Substitutions in a nanobody against a bacteriophage HK97-gp10 tail component

The target was the bacteriophage HK97-gp10 tail component from Geodermatophilaceae: MPRPDIRVQIMRDGTGNAIRMTDEAVTLLVAEATAAVEGFAKIELDELVYSQPPAPSGYVRTGHLLNSVGHRLTGPTEGEVFASAEYAVHVHEGSVHNTPAKPFLVNALRREKRRTPARARRIARQLGLTQ

The starting nanobody, numbered sequentially along its chain, was: QVQLVESGGGLVRTGGSLRLSCAASGSISGIYSFKWYRQAPGLQREWIATIRSDGRTNYASSVEGRFTGSRENEETVYLYLNNLEPEDTAVYYCEVFDTETFKFYWGQGTQVTVSS

All the structures and outcomes that follow were computed from models of the binding interface, not measured.

The first mutant, Thr50Tyr/Arg52Met/Glu95Gln/Phe104Glu, ranked far worse than the starting nanobody, which remained the parent sequence. Phe104 in CDR3 had rested against the target's Glu38, Gly39 and Lys42, and Arg52 in CDR2 had hydrogen-bonded to the backbone of target Asp46. The other two positions had only grazed the surface. The mutant could not be placed reliably. Trading an aromatic ring for a negative charge beside target Glu38 was one plausible cause.

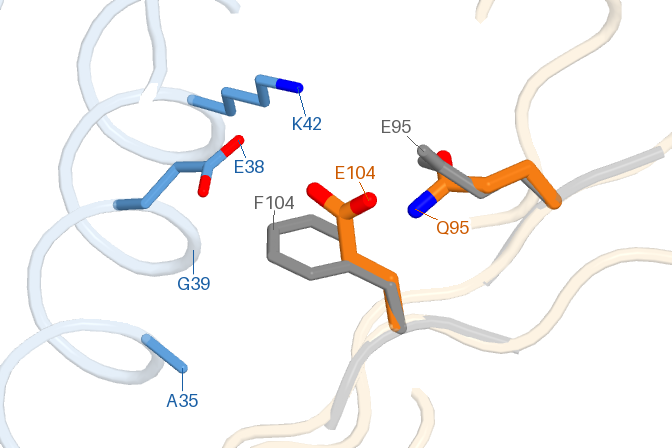
Phe104Glu/Glu95Gln laid onto the earlier pose, with old side chains gray, new ones orange, and target residues including Glu38, Gly39 and Lys42 blue. Each close-up shows one of several predicted models, with close polar atoms joined by dashes; the text counts only contacts that most of the models share.

Thr99Val/Phe102Thr, both in CDR3, was predicted to improve binding and became the parent sequence. Thr99 had made no lasting contact, whereas Val99 leaned on target Phe40 and hydrogen-bonded through its backbone to target Arg115. Phe102 had lain against the target's Ala36, Phe40, Arg115 and Arg119. The smaller threonine kept the first two contacts and formed a hydrogen bond to that last arginine. A better-seated loop may have outweighed the hydrogen bonds lost at binder Arg45, Arg52 and Tyr59.

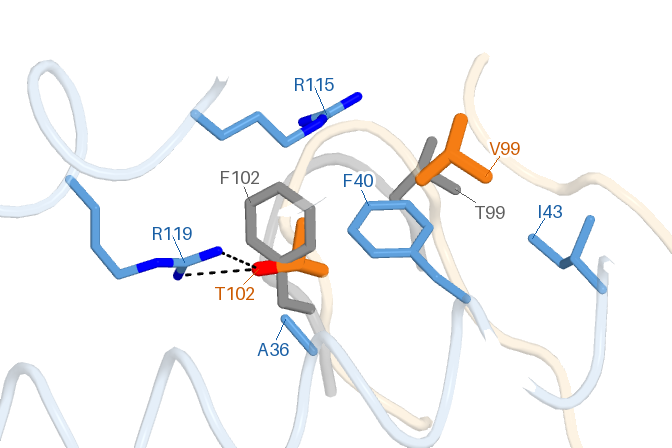
Thr99Val/Phe102Thr beside target Ala36, Phe40, Arg115 and Arg119.

With Val99Ser/Thr102Phe, the modelled interface deteriorated sharply. Ser99 held neither target Phe40 nor target Arg115, and the restored Phe102 lay against the target's Glu32 and Ala36, without threonine's hydrogen bond. This suggested that compact, branched side chains suited this part of CDR3, although the two positions could not be judged separately.

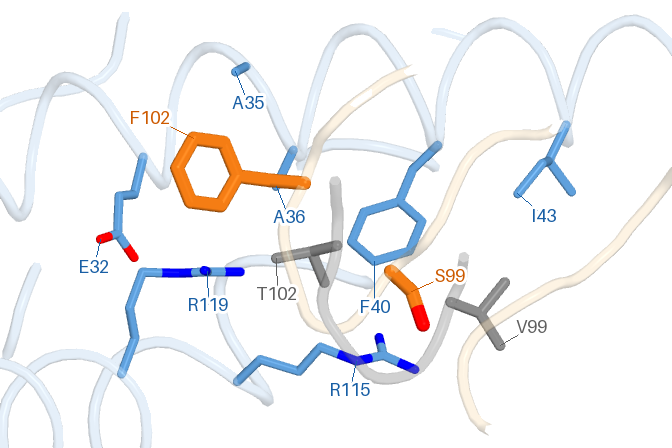
Val99Ser/Thr102Phe near target Glu32, Ala36, Phe40, Arg115 and Arg119.

Lys35Val/Tyr59Arg/Val99Thr underperformed in silico. In CDR1, valine removed the salt bridge from Lys35 to target Asp46, though binder Arg52 formed one instead. Thr99 kept the backbone bond to target Arg115 but lost the packing against target Phe40, while binder position 59 still only brushed target Arg61. Framework Arg45 also came near the like-charged target Lys42. With gains and losses so mixed, no single cause stood out.

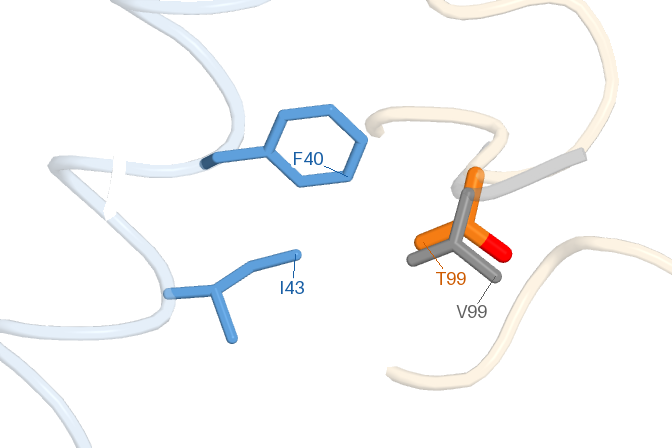
Val99Thr next to target Phe40 and Ile43.

Phe97Met/Thr102Ser/Phe104Gly was predicted to bind far worse. Phe97 in CDR3 had covered a nonpolar patch of target helix made of Ala36, Gly39, Phe40 and Ile43, and binder Phe104 had reached the same glycine. Having no side chain, glycine leaves room for flat rings to lie close to a helix. Removing both rings, along with the methyl group of binder Thr102, probably cost too much packing, and no dependable pose emerged.

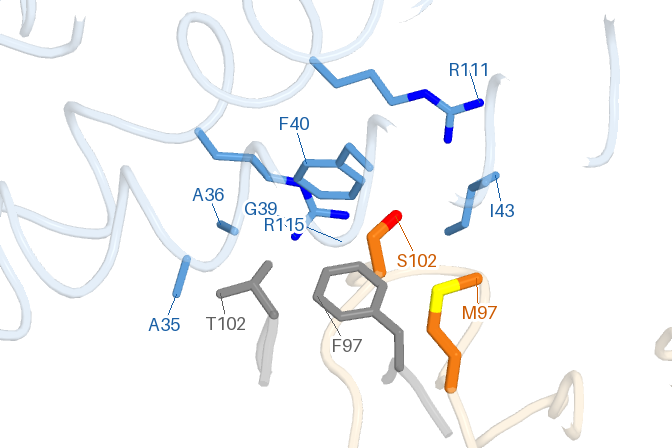
Phe97Met/Thr102Ser laid onto the earlier pose, near target Ala36, Gly39, Phe40 and Ile43.

Next came Gly30Ser/Phe97Leu/Val99Thr, which ranked much worse than the parent sequence. The nanobody adopted a different pose. Leu97 left the patch around target Phe40 for the target's Asp46, Tyr50 and Leu66, and Thr99 moved to target Lys42 and Asp46. Position 30 in CDR1 had no stable contact before or after. Leucine, though hydrophobic, may have lacked the shape to hold CDR3 in place.

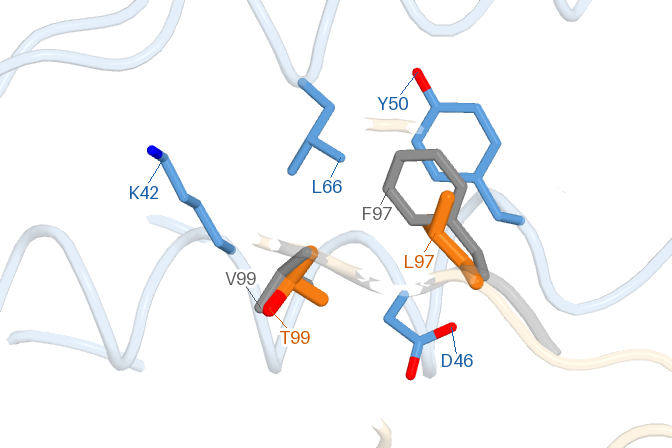
Phe97Leu/Val99Thr near target Lys42, Asp46, Tyr50 and Leu66, with the old binder laid onto the new pose.

Tyr32Leu/Arg52Asp/Phe97Leu/Phe104Tyr was predicted to impair binding severely. Tyr32 in CDR1 had touched target Ile43 and hydrogen-bonded to target Glu47, a bond that a leucine side chain cannot make. Asp52 put an acid where arginine had skimmed target Asp46, and both CDR3 phenylalanines were altered. Charge repulsion and disturbed packing were reasonable suspects, but the pose was too uncertain to tell.

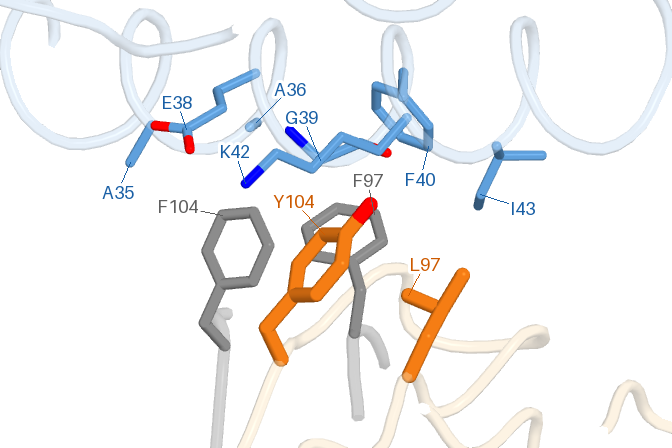
Phe97Leu/Phe104Tyr laid onto the earlier pose, by target Glu38, Gly39, Phe40, Lys42 and Ile43.

Tyr32Leu/Thr50Asp/Tyr59Phe/Phe97Ile also ranked far worse. Binder Thr50 and Tyr59 had made only glancing contact, with target Asp46 and Arg61 respectively, whereas Tyr32 and Phe97 had both pressed against target Ile43. No convincing complex was predicted. Losing those two rings may have loosened the grip on the helix, and the new aspartate may have repelled target Asp46.

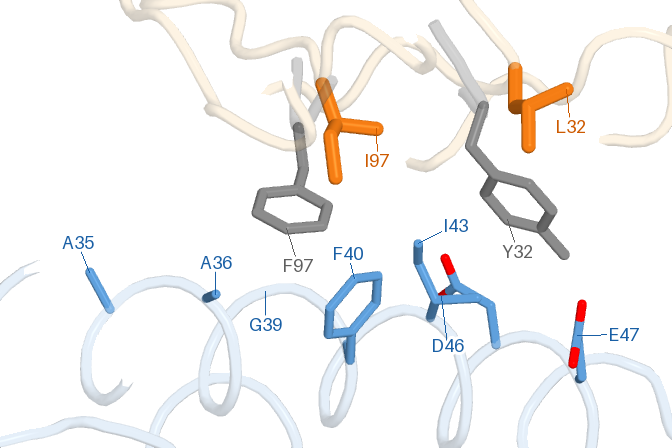
Tyr32Leu/Phe97Ile laid onto the earlier pose, near target Gly39, Phe40, Ile43 and Glu47.

The mutant Tyr32Asn/Asn58Ile/Thr102Phe underperformed by a wide margin in silico. In CDR2, Asn58 had touched target Tyr50, and isoleucine extended this to the target's Asp46, Ser51 and Arg61. But Asn32 no longer reached target Ile43 or Glu47, Phe102 met target Arg119 without a hydrogen bond, and binder Val99 lost its backbone bond to target Arg115. The added packing apparently could not offset the losses in the other two loops.

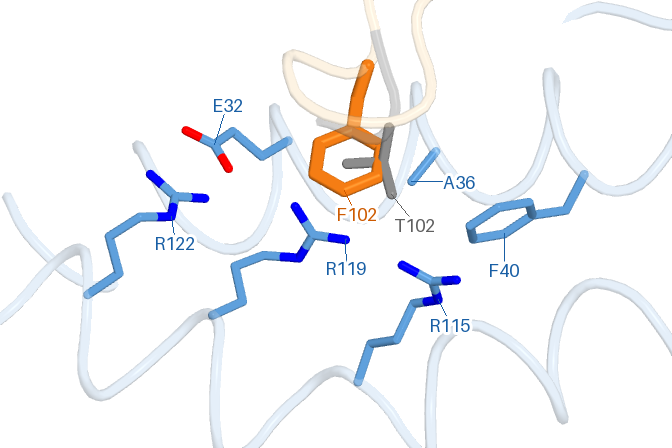
Thr102Phe among target Ala36, Phe40, Arg115 and Arg119.

Ser53Arg/Asn58Ser/Tyr59Arg/Val99Thr outperformed the parent sequence in silico, and all four substitutions were carried forward. Thr99, similar in shape to valine, this time kept both the packing against target Phe40 and the backbone bond to target Arg115. In CDR2, position 53 still lacked a steady partner, Ser58 eased away from target Tyr50, and Arg59 merely grazed target Arg61. Framework Trp47 gained contact with that same target arginine, which may have helped, but the contacts did not clearly explain the gain.

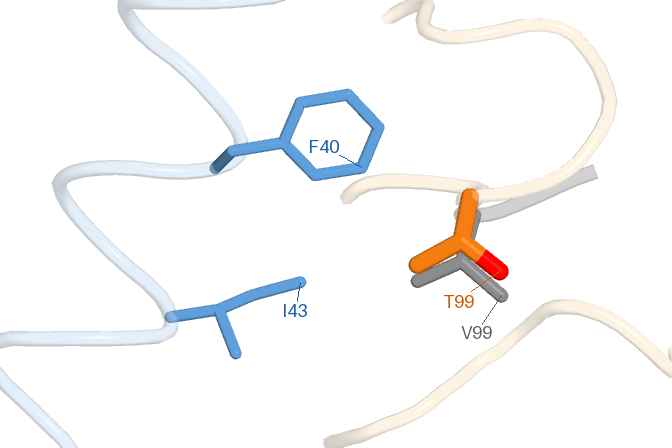
Val99Thr shown with target Phe40 and Ile43.

For Thr50Ile/Arg56His/Phe97Ile/Phe104Tyr, predicted binding was far worse than for the new parent sequence. Arg56 in CDR2 had hydrogen-bonded to the backbone of target Ser51, and Thr50 had lightly touched target Asp46. The mutant had no trustworthy pose from which to read new contacts. Once again, replacing binder Phe97 coincided with losing the original placement, which pointed to that ring as an anchor.

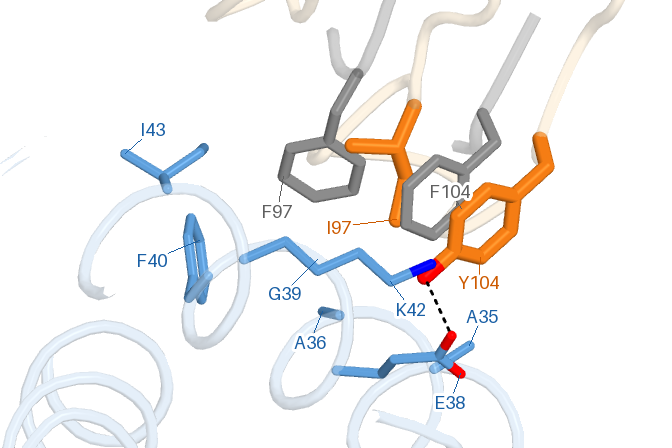
Phe97Ile/Phe104Tyr with target Ala36, Gly39, Phe40, Lys42 and Ile43.

Ser33Phe/Ser58Lys made the modelled interface deteriorate greatly. Ser33 in CDR1 had hydrogen-bonded to target Asp46, and phenylalanine set a nonpolar ring against that acid instead. Lys58 engaged target Tyr50 more closely than serine had, through packing and a bond to its backbone, but brought a positive charge near target Arg61. Both mismatches could have contributed, as could the lost contact between binder Trp47 and target Tyr50.

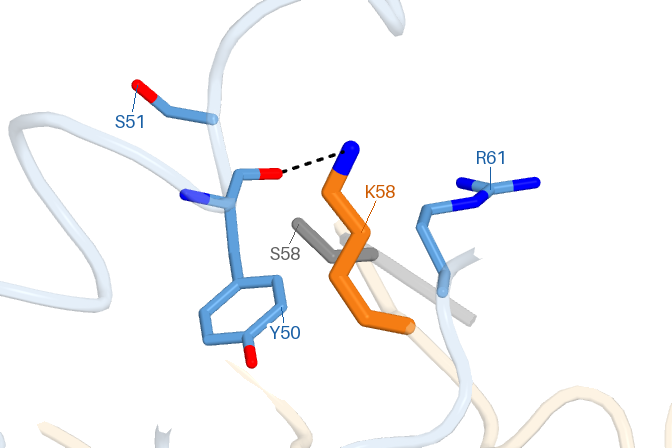
Ser58Lys beside target Tyr50, Ser51 and Arg61.

Ser33Arg/Arg52Tyr/Ser58Thr/Phe104Tyr was predicted to bind much worse. Arg33 turned the hydrogen bond with target Asp46 into a salt bridge, Tyr52 settled against the same acid, and Thr58 stayed as peripheral as serine had been. Tyr104, however, retained only target Gly39, giving up Glu38 and Lys42 on that helix. The extra hydroxyl may have displaced the ring, or the larger residues may have crowded the acid. A new salt bridge was evidently no guarantee of a better prediction.

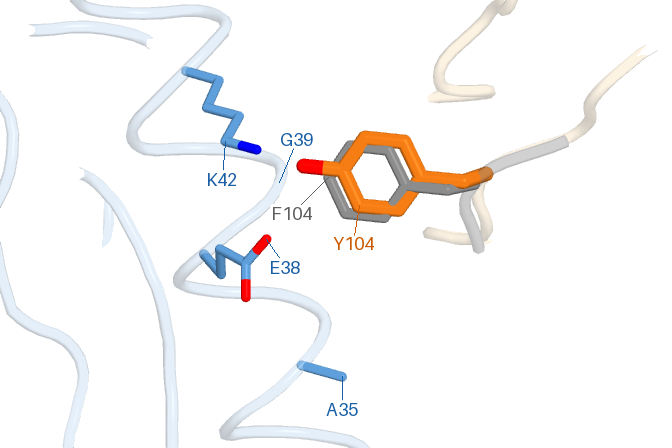
Phe104Tyr by target Glu38, Gly39 and Lys42.

With Tyr32Pro/Lys35Val/Arg59Thr, the modelled interface improved, and this mutant became the parent sequence. Pro32 kept the contact with target Ile43 but let go of target Glu47, and Thr59 remained marginal. Val35 gave up target Leu66 and the salt bridge to target Asp46, which binder Arg52 again took over. Framework Arg45 regained its backbone bond to target Asn67, despite nearing target Lys42, while CDR3 shed a little packing. Proline may have usefully stiffened CDR1, but the contacts alone did not account for the result. Lys35Val had now appeared in both a worse and a better mutant, so its own effect stayed unresolved.

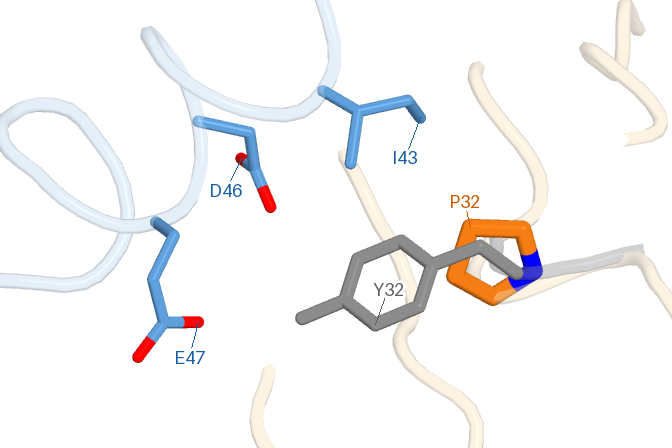
Tyr32Pro near target Ile43, Asp46 and Glu47.

Pro32Trp/Arg56Ala/Phe104Lys ranked far worse. Trp32 still met target Ile43, and Ala56 lost only a faint contact with target Ser51. Lys104, though, replaced a ring lying on target Gly39 and Lys42 with a positive charge close to that lysine, which seemed the likeliest source of harm. Binder Arg45 and Arg52 also lost hydrogen bonds, while binder Thr50 and Ser58 gained contacts with target Asp46.

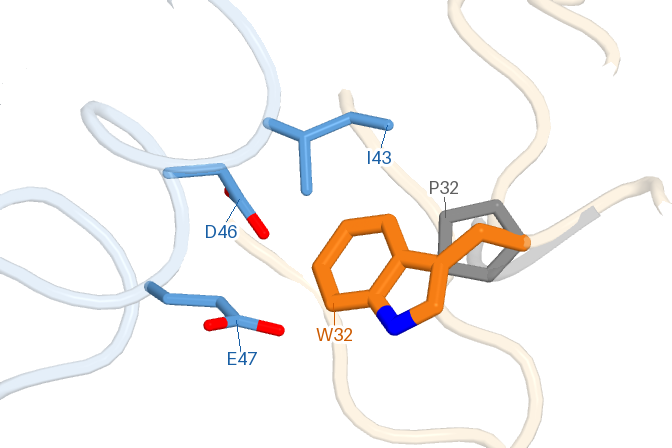
Pro32Trp alongside target Ile43, Asp46 and Glu47.

Arg56Lys/Ser58Phe/Phe97Glu was predicted to impair binding and was not kept. In a changed pose, Lys56 formed a salt bridge with target Asp46, and Phe58 exchanged serine's bond to the backbone of target Tyr50 for packing against the target's Lys42, Ile43 and Asp46. Glu97 left target Gly39, Phe40 and Ile43 and scarcely reached target Arg115. A carboxylate was probably a poor match for that nonpolar patch.

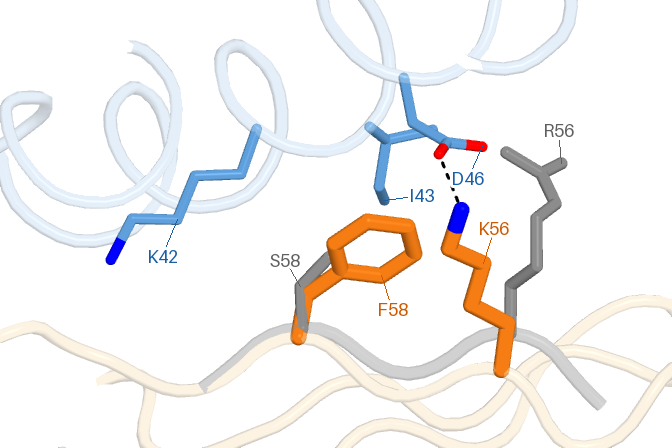
Arg56Lys/Ser58Phe near target Lys42, Ile43 and Asp46, with the old binder laid onto the new pose.

The best design overall differed from the start by Tyr32Pro/Lys35Val/Ser53Arg/Asn58Ser/Tyr59Thr/Phe102Thr, with position 99 back at threonine. It ranked far better than the starting nanobody, and its interface was predicted with confidence. Its sequence was: QVQLVESGGGLVRTGGSLRLSCAASGSISGIPSFVWYRQAPGLQREWIATIRRDGRTSTASSVEGRFTGSRENEETVYLYLNNLEPEDTAVYYCEVFDTETTKFYWGQGTQVTVSS

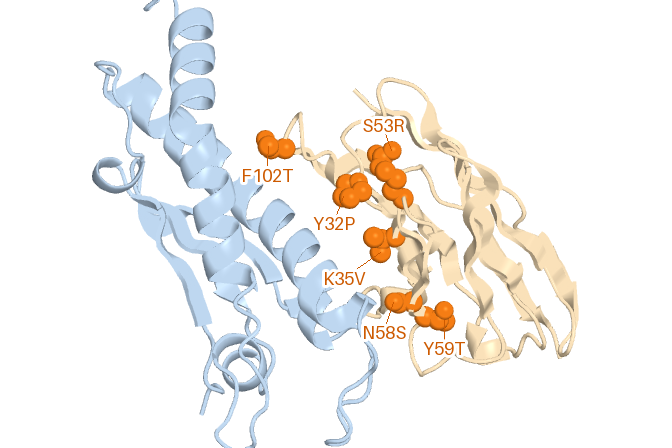
The whole final complex, with the target pale blue, the binder pale orange and side chains that differ from the start as orange spheres.

So what did this target want from a binder? Above all, the predictions favored phenylalanines at binder positions 97 and 104, covering the target helix around Gly39, Phe40, Lys42 and Ile43. Every mutant that replaced either ranked worse, even with a conservative choice, though always alongside other substitutions. Nearby, they favored threonine at binder position 102, bonding to target Arg119, with valine or threonine at 99 touching target Phe40 and offering its backbone to target Arg115.

Elsewhere, the favored designs covered target Ile43 with proline or tyrosine at binder position 32 and gave target Asp46 a positive partner, either Lys35 or Arg52. A small serine sufficed at binder position 58. The framework also carried part of the interface, although it was never varied: Trp47 lay across the target's Tyr50, Arg61, Gly63 and Leu66, and Ser61 bonded to the backbone of target Arg61.

The predictions argued against mutants with a charge in place of either CDR3 phenylalanine, a lysine at binder position 58 beside target Arg61, or bulky side chains at binder positions 33 and 102. Extra contacts elsewhere did not rescue a design whose CDR3 had lost its fit against the helix.